Designing a minibinder against Regulator of sigma D

The surface this binder covers on Regulator of sigma D is mostly helical and comes from two separate stretches of the target chain. One mixes polar side chains with leucine, valine and cysteine before running into a loop, while the other is rich in glutamate and aspartate.

Target sequence: MLDNCRNARERWGGVSELIDRWLKERQELLVHYCDLSGTTDYSQTEALRTKFIKLCEVLVDYVSAGHFEIYEQLVQEAREFNDGGLELAAKLYPKIEQTTETALNFNDRLNGQSLTESEVRDLFQQLSELGETLESRFEMEDFLIEHLHNAHADKVMSSA

Starting binder, 64 residues: MKFEKLFKILKQYLEKVEVYEYNKKIRSVLKILFQAKRKKDLSYEEVLEKIKEILGDDFDEFLK

The two are predicted to dock like this:
Amino acid sequence: MLDNCRNARERWGGVSELIDRWLKERQELLVHYCDLSGTTDYSQTEALRTKFIKLCEVLVDYVSAGHFEIYEQLVQEAREFNDGGLELAAKLYPKIEQTTETALNFNDRLNGQSLTESEVRDLFQQLSELGETLESRFEMEDFLIEHLHNAHADKVMSSA
Amino acid sequence: MKFEKLFKILKQYLEKVEVYEYNKKIRSVLKILFQAKRKKDLSYEEVLEKIKEILGDDFDEFLK
């Protein structure tokens, strides 16, 4: 789709659609995160493991889409407009990659077939740390969207 | 227990919000929740008031 766009306005709109779908995935991630974070009974280890697996499936999908779809489009847009976006991306991407490592390490804790109650309690401690990491990542991603994509809306739409 | 309740309420809010324009607001809410949970320097009511200021009237319907 985006590779076949005829003009900057059509390409910009296509990137907006990708970002919208990605941010809906972020919303789904946060629903699962809050569901787990609202847990008050840690004794249901098998049910909790299932919820953690679902969280991690959405988490890995979200971070992967960022790296392989969204950031590539933002970099291409930054090259096209040549307005400092490449420098911003170069500053933030290493920090975002560190948060991806945290997310993947969290997912790796679920490689076993079952969880003990001790492992469940450890996972909930790590869940808090993951949440802080995700909030920081979302802040950086929102900066990139705002400065590399949203800032171009006036240039693309306005001729008056 | 009491912060877990805020996460349950926030889950319900997120399930009903259709549009992602609240994204920055949700991020601010999560920052407040994580800081309050870790530092324990704010009461449930103080955290709730900060969340209400950020999310506005639409959130109030989930507090009942």
């Amino acid at each position: 789709m985006l590779d076949n766009c005829r003009n900057a306005r059509e390409r910009w709109g296509g990137v907006s659609e990708l970002i919208d779908r990605w941010l809906k995935e972020r919303q789904e991630l946060l629903v699962h995160y809050c569901d787990l974070s609202g847990t008050t009974d840690y004794s249901q280890t098998e049910a909790l493991r299932t919820k953690f697996i679902k969280l991690c499936e959405v988490l890995v999908d979200y971070v992967s889409a960022g790296h392989f779809e969204i950031y590539e489009q933002l970099v291409q847009e930054a090259r096209e407009f040549n307005d400092g976006g490449l420098e911003l991306a170069a500053k933030l991407y290493p920090k975002i990659e560190q948060t991806t490592e945290t997310a993947l390490n969290f997912n790796d804790r679920l490689n076993g077939q079952s969880l003990t109650e001790s492992e469940v309690r450890d996972l909930f401690q790590q869940l808090s740390e993951l949440g802080e990491t995700l909030e920081s990542r979302f802040e950086m991603e929102d900066f990139l969207i705002e400065h590399l994509h949203n800032a171009h809306a006036d240039k693309v739409m306005s001729s008056a | 227990m009491k912060f877990e309740k805020l996460f349950k309420i926030l889950k319900q809010y997120l399930e009903k919000v259709e549009v992602y324009e609240y994204n920055k607001k949700i991020r601010s809410v999560l920052k407040i929740l994580f800081q309050a949970k870790r530092k324990k320097d704010l009461s449930y009511e103080e955290v709730l008031e900060k969340i209400k200021e950020i999310l506005g009237d639409d959130f109030d319907e989930f507090l009942k």

All structures and outcomes here are computed rather than measured, with effects on binding judged from predicted models of the complex. Each step makes one or two substitutions in the incumbent, the best design so far, and is compared with it. Substitutions are always in the binder.

1. What follows from changing lysine 24 to arginine in helix 2? Prediction: the design ranks about the same, and the incumbent stays. Binder Lys24 forms a salt bridge with target Glu146, whereas the arginine, though also positive, finds no lasting partner. The bridge goes at no evident cost, which suggests that it contributes little.

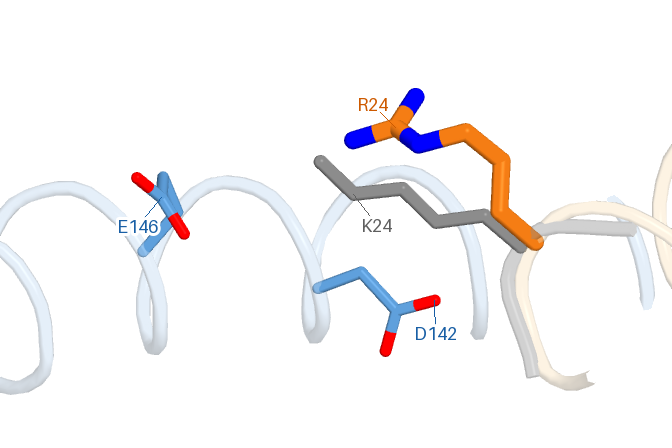
Lysine 24 to arginine, with the old side chain in gray, the new one in orange, and target Asp142 and Glu146 in blue. Dashes in these pictures mark polar contacts in a single prediction; some don't hold up in repeat predictions, and the text doesn't count them.

2. How does the design fare with tyrosine 20 to methionine and arginine 27 to valine, both in helix 2? Prediction: it ranks worse, and neither substitution is kept. Binder Tyr20 rests against target Leu23, while binder Arg27 lies along target Phe138 and Glu139 and pairs with Asp142. The variant cannot be placed reliably on the target, so its contacts are unknown. Removing a positive charge from an acidic patch is a plausible cause, but the methionine may share the blame.

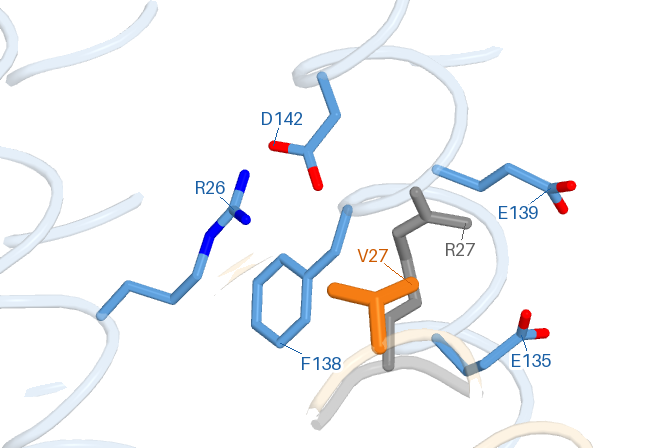
Arginine 27 to valine, beside target Arg26, Glu135, Phe138, Glu139 and Asp142.

3. What is the effect of leucine 10 to isoleucine in helix 1 with leucine 30 to glutamine in helix 2? Prediction: the pair is computed to be unfavorable and is dropped. In the incumbent, binder Leu10 meets target Cys34, and binder Leu30 meets the target's own Leu30. The variant's position is uncertain. A polar amide may suit a leucine partner poorly, and isoleucine's branch near the backbone may disturb the helix, but the two effects are not separated.

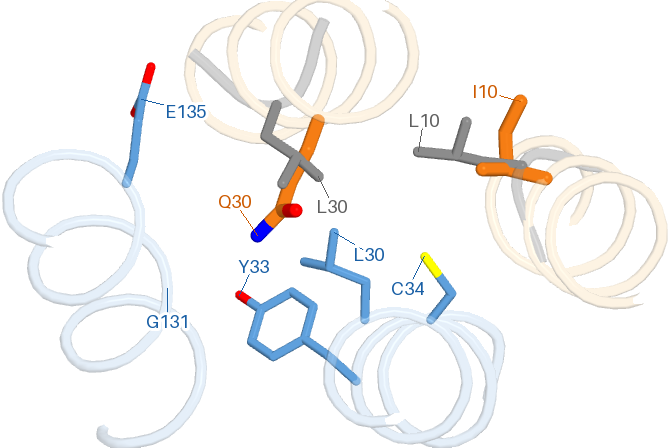
Leucine 30 to glutamine and leucine 10 to isoleucine, with target Leu30, Tyr33, Cys34, Gly131 and Glu135.

4. What happens with valine 17 to asparagine in the loop after helix 1, plus isoleucine 26 to methionine in helix 2? Prediction: modelled binding is weaker, so the incumbent stands. Binder Val17 hydrogen-bonds through its backbone to target Gln27, and binder Ile26 only grazes target Leu30. No dependable arrangement emerges for the variant. Asparagine could in principle make the same backbone bond, so the cost may lie in loop shape or the binder's internal packing.

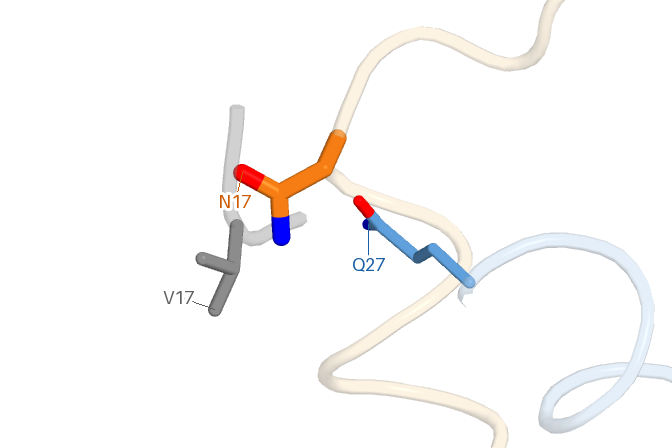
Valine 17 to asparagine, near target Gln27.

5. How does tyrosine 20 to tryptophan compare with the incumbent? Prediction: it ranks about level and is not carried forward. The larger ring leans on target Leu23 as the tyrosine does, and binder Val19 comes into contact with target Leu23 and Lys24. More aromatic surface here apparently adds little.

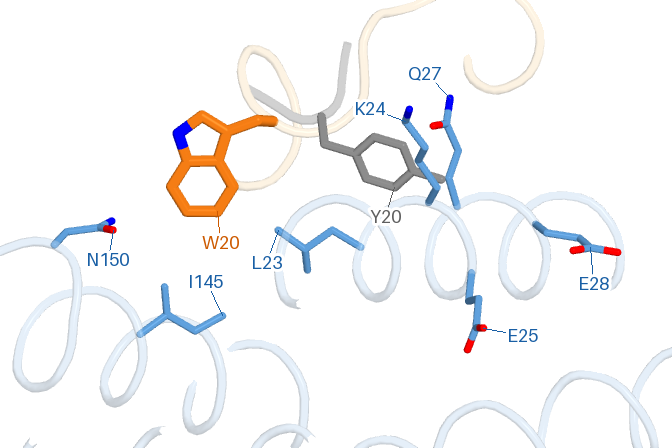
Tyrosine 20 to tryptophan, among target residues including Leu23, Lys24, Gln27 and Ile145.

6. What does leucine 10 to phenylalanine do? Prediction: the substitution is expected to be harmful, and leucine stays. Binder Leu10 sits against target Cys34, but with phenylalanine the complex is too uncertain to read. Both side chains are hydrophobic, so size or shape probably matters at this spot in helix 1.

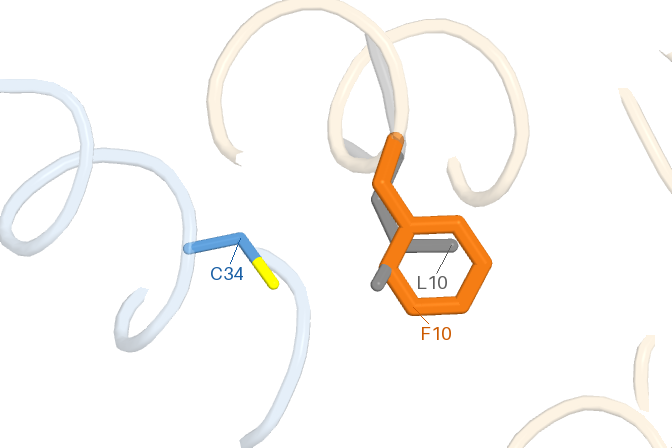
Leucine 10 to phenylalanine, next to target Cys34.

7. What comes of glutamate 15 to leucine in helix 1? Prediction: the design ranks worse and is set aside. Binder Glu15 touches target Val31, a seemingly natural partner for leucine, yet the variant has no well-defined placement. That contact does not explain the result.

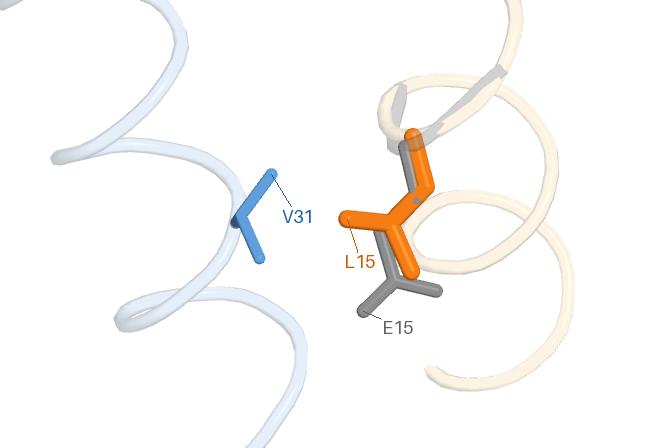
Glutamate 15 to leucine, next to target Val31.

8. How do valine 19 to isoleucine and tyrosine 20 to lysine, early in helix 2, affect the complex? Prediction: computed binding is stronger, and this design becomes the incumbent. Binder Val19 has no persistent contact, whereas the slightly larger Ile19 reaches target Leu23, Arg26 and Gln27. Binder Lys20 trades the tyrosine's contact with target Leu23 for a salt bridge to target Asp20. The two appear to divide the work between packing and charge pairing, though neither can be credited alone.

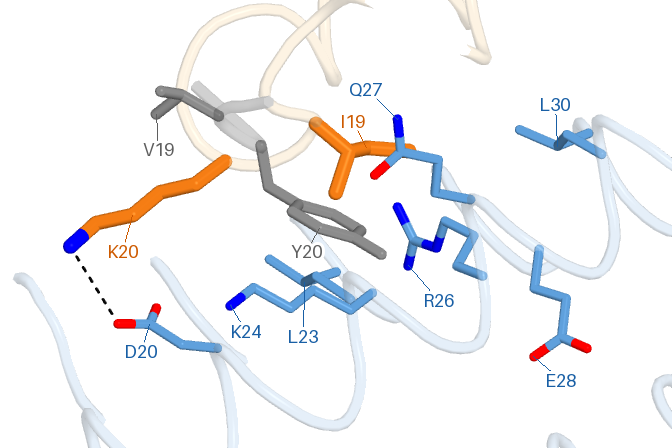
Tyrosine 20 to lysine and valine 19 to isoleucine, with target residues including Asp20, Leu23, Arg26 and Gln27.

9. What is the outcome of isoleucine 51 to methionine in helix 3? Prediction: it ranks better and joins the incumbent. Neither side chain stays in contact with the target, although binder Ile19 now also meets target Lys24. A small adjustment within the binder's fold is possible, but direct contacts offer no explanation.

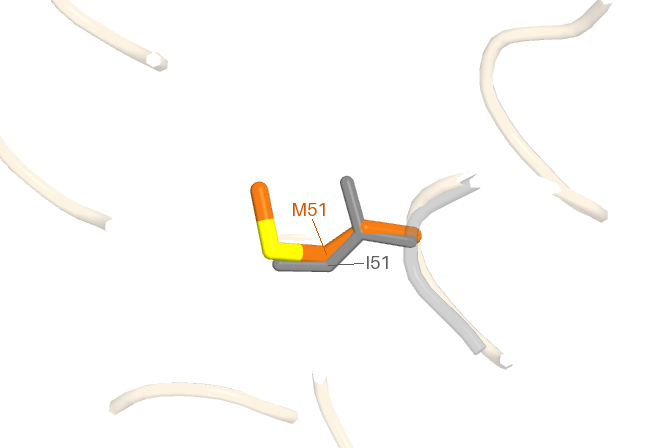
Isoleucine 51 to methionine, with no target residue near enough to draw.

10. What results from glutamate 4 to serine with leucine 14 to tyrosine, both in helix 1? Prediction: modelled binding is far weaker, and both are discarded. Binder Glu4 lies against target Gly38 and Thr40. Binder Leu14 contacts target Leu30 and bonds through its backbone to target Gln27. The variant yields no trustworthy view of the interface. Tyrosine may be too bulky for the site, or serine too short to reach the target loop, or both.

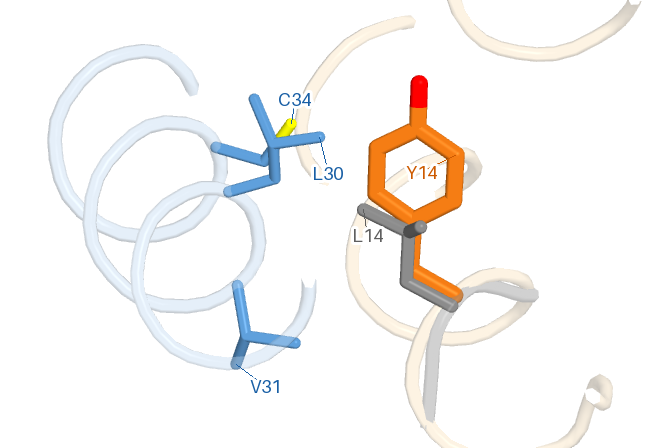
Leucine 14 to tyrosine, facing target Leu30, Val31 and Cys34.

11. Where does the design rank with asparagine 23 to serine and lysine 31 to arginine in helix 2? Prediction: far worse, leaving the incumbent in place. Binder Asn23 hydrogen-bonds to target Arg26 and Asp142, while binder Lys31 lies against target Glu135 and pairs with Glu139. How the variant sits is unresolved, and this step alone cannot assign the loss to either substitution.

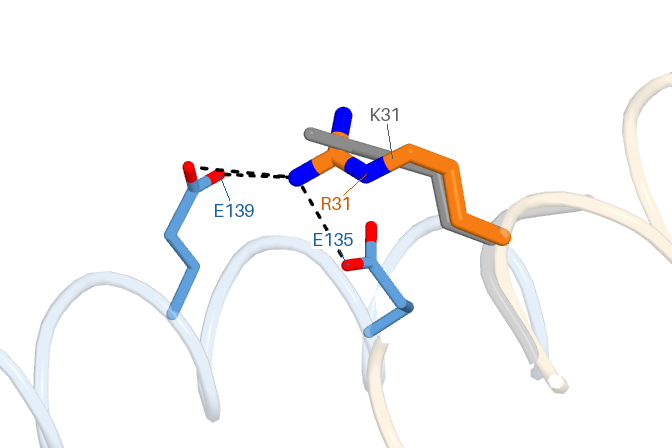
Lysine 31 to arginine, near target Glu135 and Glu139.

12. What does asparagine 23 to serine do by itself? Prediction: it is computed to be strongly unfavorable and is rejected. Serine only brushes target Arg26 and Asp142, losing the hydrogen bonds, and binder Lys31 loses its salt bridge to target Glu139. Asparagine's amide can accept a bond from arginine while donating one to aspartate, and serine is probably too short to link them. This substitution suffices for a large loss like that in step 11, leaving the effect of binder Arg31 unknown.

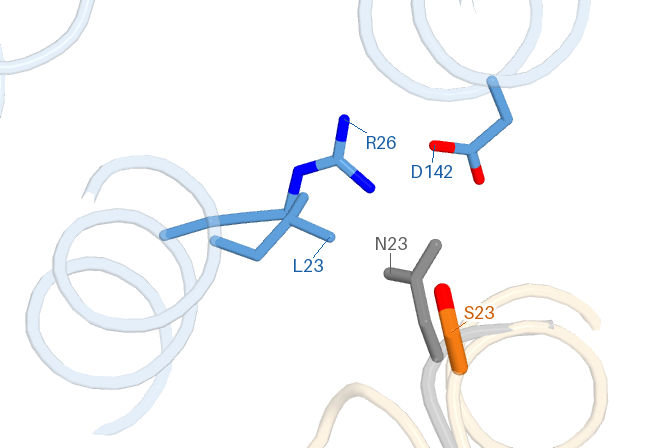
Asparagine 23 to serine, with target Leu23, Arg26 and Asp142.

13. How does leucine 14 to isoleucine fare alongside lysine 37 to glutamate in helix 2? Prediction: the pair is computed to be roughly neutral and is not adopted. Binder Ile14 keeps the backbone bond to target Gln27 and shifts its packing from target Leu30 to Val31. Binder Lys37 hydrogen-bonds to target Ser128, which the glutamate scarcely reaches, and binder Arg27 gains a salt bridge to target Glu135. The substitutions may each be harmless, or their effects may cancel.

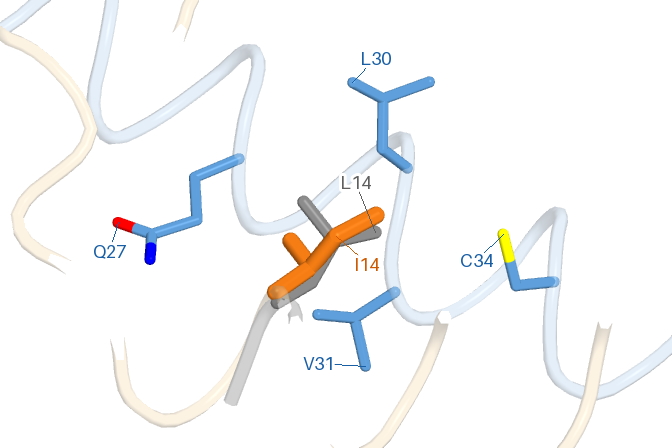
Leucine 14 to isoleucine, beside target Gln27, Leu30, Val31 and Cys34.

14. How does leucine 14 to isoleucine fare alongside lysine 8 to glutamine in helix 1? Prediction: the design ranks better, and both substitutions enter the incumbent. Binder Gln8 keeps the lysine's contact with target Gly38 and adds a hydrogen bond to its backbone, the only polar part a glycine offers. Binder Ile14 again meets target Val31 and bonds to Gln27, and the salt bridge from binder Lys24 to target Glu146 reappears. The new hydrogen bond is an appealing explanation, but glutamine is not tested alone.

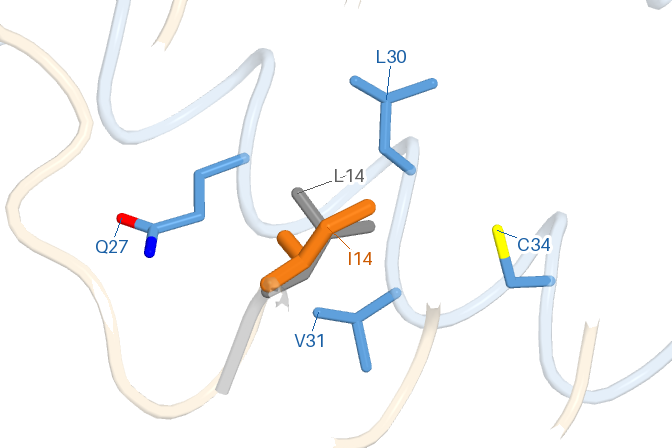
Leucine 14 to isoleucine, shown with target Gln27, Leu30, Val31 and Cys34.

15. What follows from aspartate 60 to leucine in helix 4? Prediction: the substitution is computed to be favorable and is carried forward. Neither residue engages the target consistently, so contacts do not account for the gain. Leucine favors helices more than aspartate does, and shedding a negative charge might help near an acidic surface, but both ideas are conjecture.

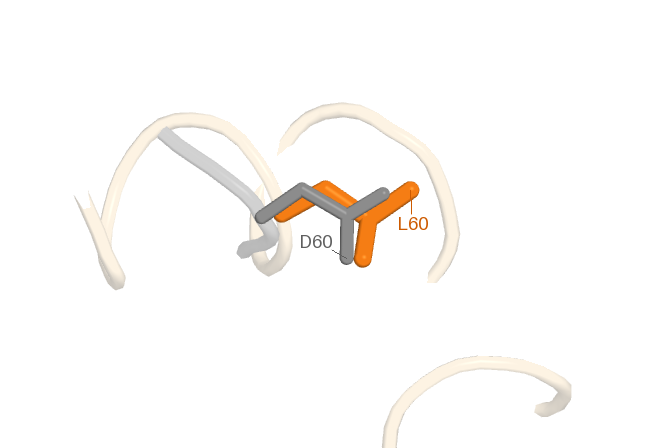
Aspartate 60 to leucine, with no target residue within drawing distance.

16. What is the effect of tyrosine 22 to asparagine in helix 2? Prediction: modelled binding is essentially unchanged, and the incumbent keeps its tyrosine. Neither side chain has a stable target partner. Elsewhere, binder Lys24 loses its bridge to target Glu146, and binder Arg27 fits less closely against target Asp142. As in step 1, that lysine's bridge seems dispensable.

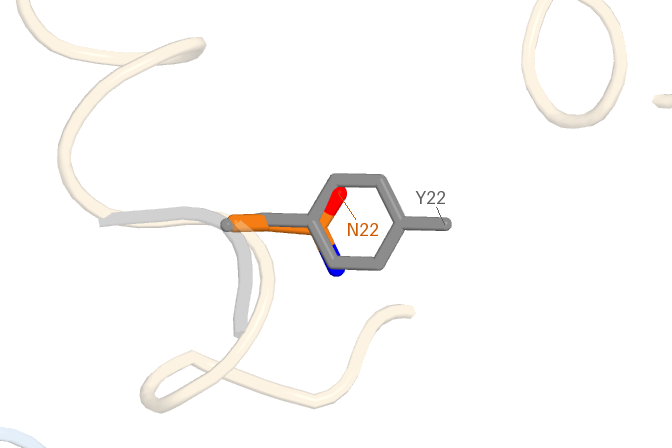
Tyrosine 22 to asparagine, with no target residue close enough to show.

The best design is the one from step 15, which ranks far better than the start and has a confidently predicted interface. It carries lysine 8 to glutamine, leucine 14 to isoleucine, valine 19 to isoleucine, tyrosine 20 to lysine, isoleucine 51 to methionine and aspartate 60 to leucine.

Final binder: MKFEKLFQILKQYIEKVEIKEYNKKIRSVLKILFQAKRKKDLSYEEVLEKMKEILGDDFLEFLK

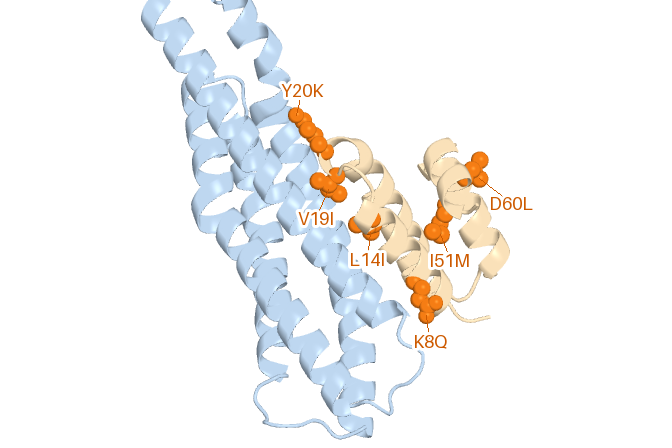
The whole final complex, with the target in pale blue, the binder in pale orange and the side chains that differ from the start as orange spheres.

The predictions favor a binder that covers target Leu23, Leu30, Val31 and Cys34 with medium-sized aliphatic side chains, here binder Leu10, Ile14, Ile19 and Leu30, while the backbone at binder positions 14 and 17 bonds to target Gln27. The clearest single preference is for binder Asn23, whose amide links target Arg26 and Asp142.

Around these, the favored design meets acidic groups with positive ones: binder Lys20, Arg27 and Arg38 pair with target Asp20, Asp142 and Glu132, respectively. Binder Gln8 bonds to the backbone of target Gly38, and binder Phe34 lies against target Tyr33, although binder positions 34 and 38 are untested. Away from the interface, binder Met51 and Leu60 are each predicted to be helpful.

In the binder, the predictions argue against serine at position 23, phenylalanine at 10 and leucine at 15. On the less certain evidence of paired substitutions, they also discourage a bulky ring at 14, a polar side chain at 30 and loss of the positive charge at 27.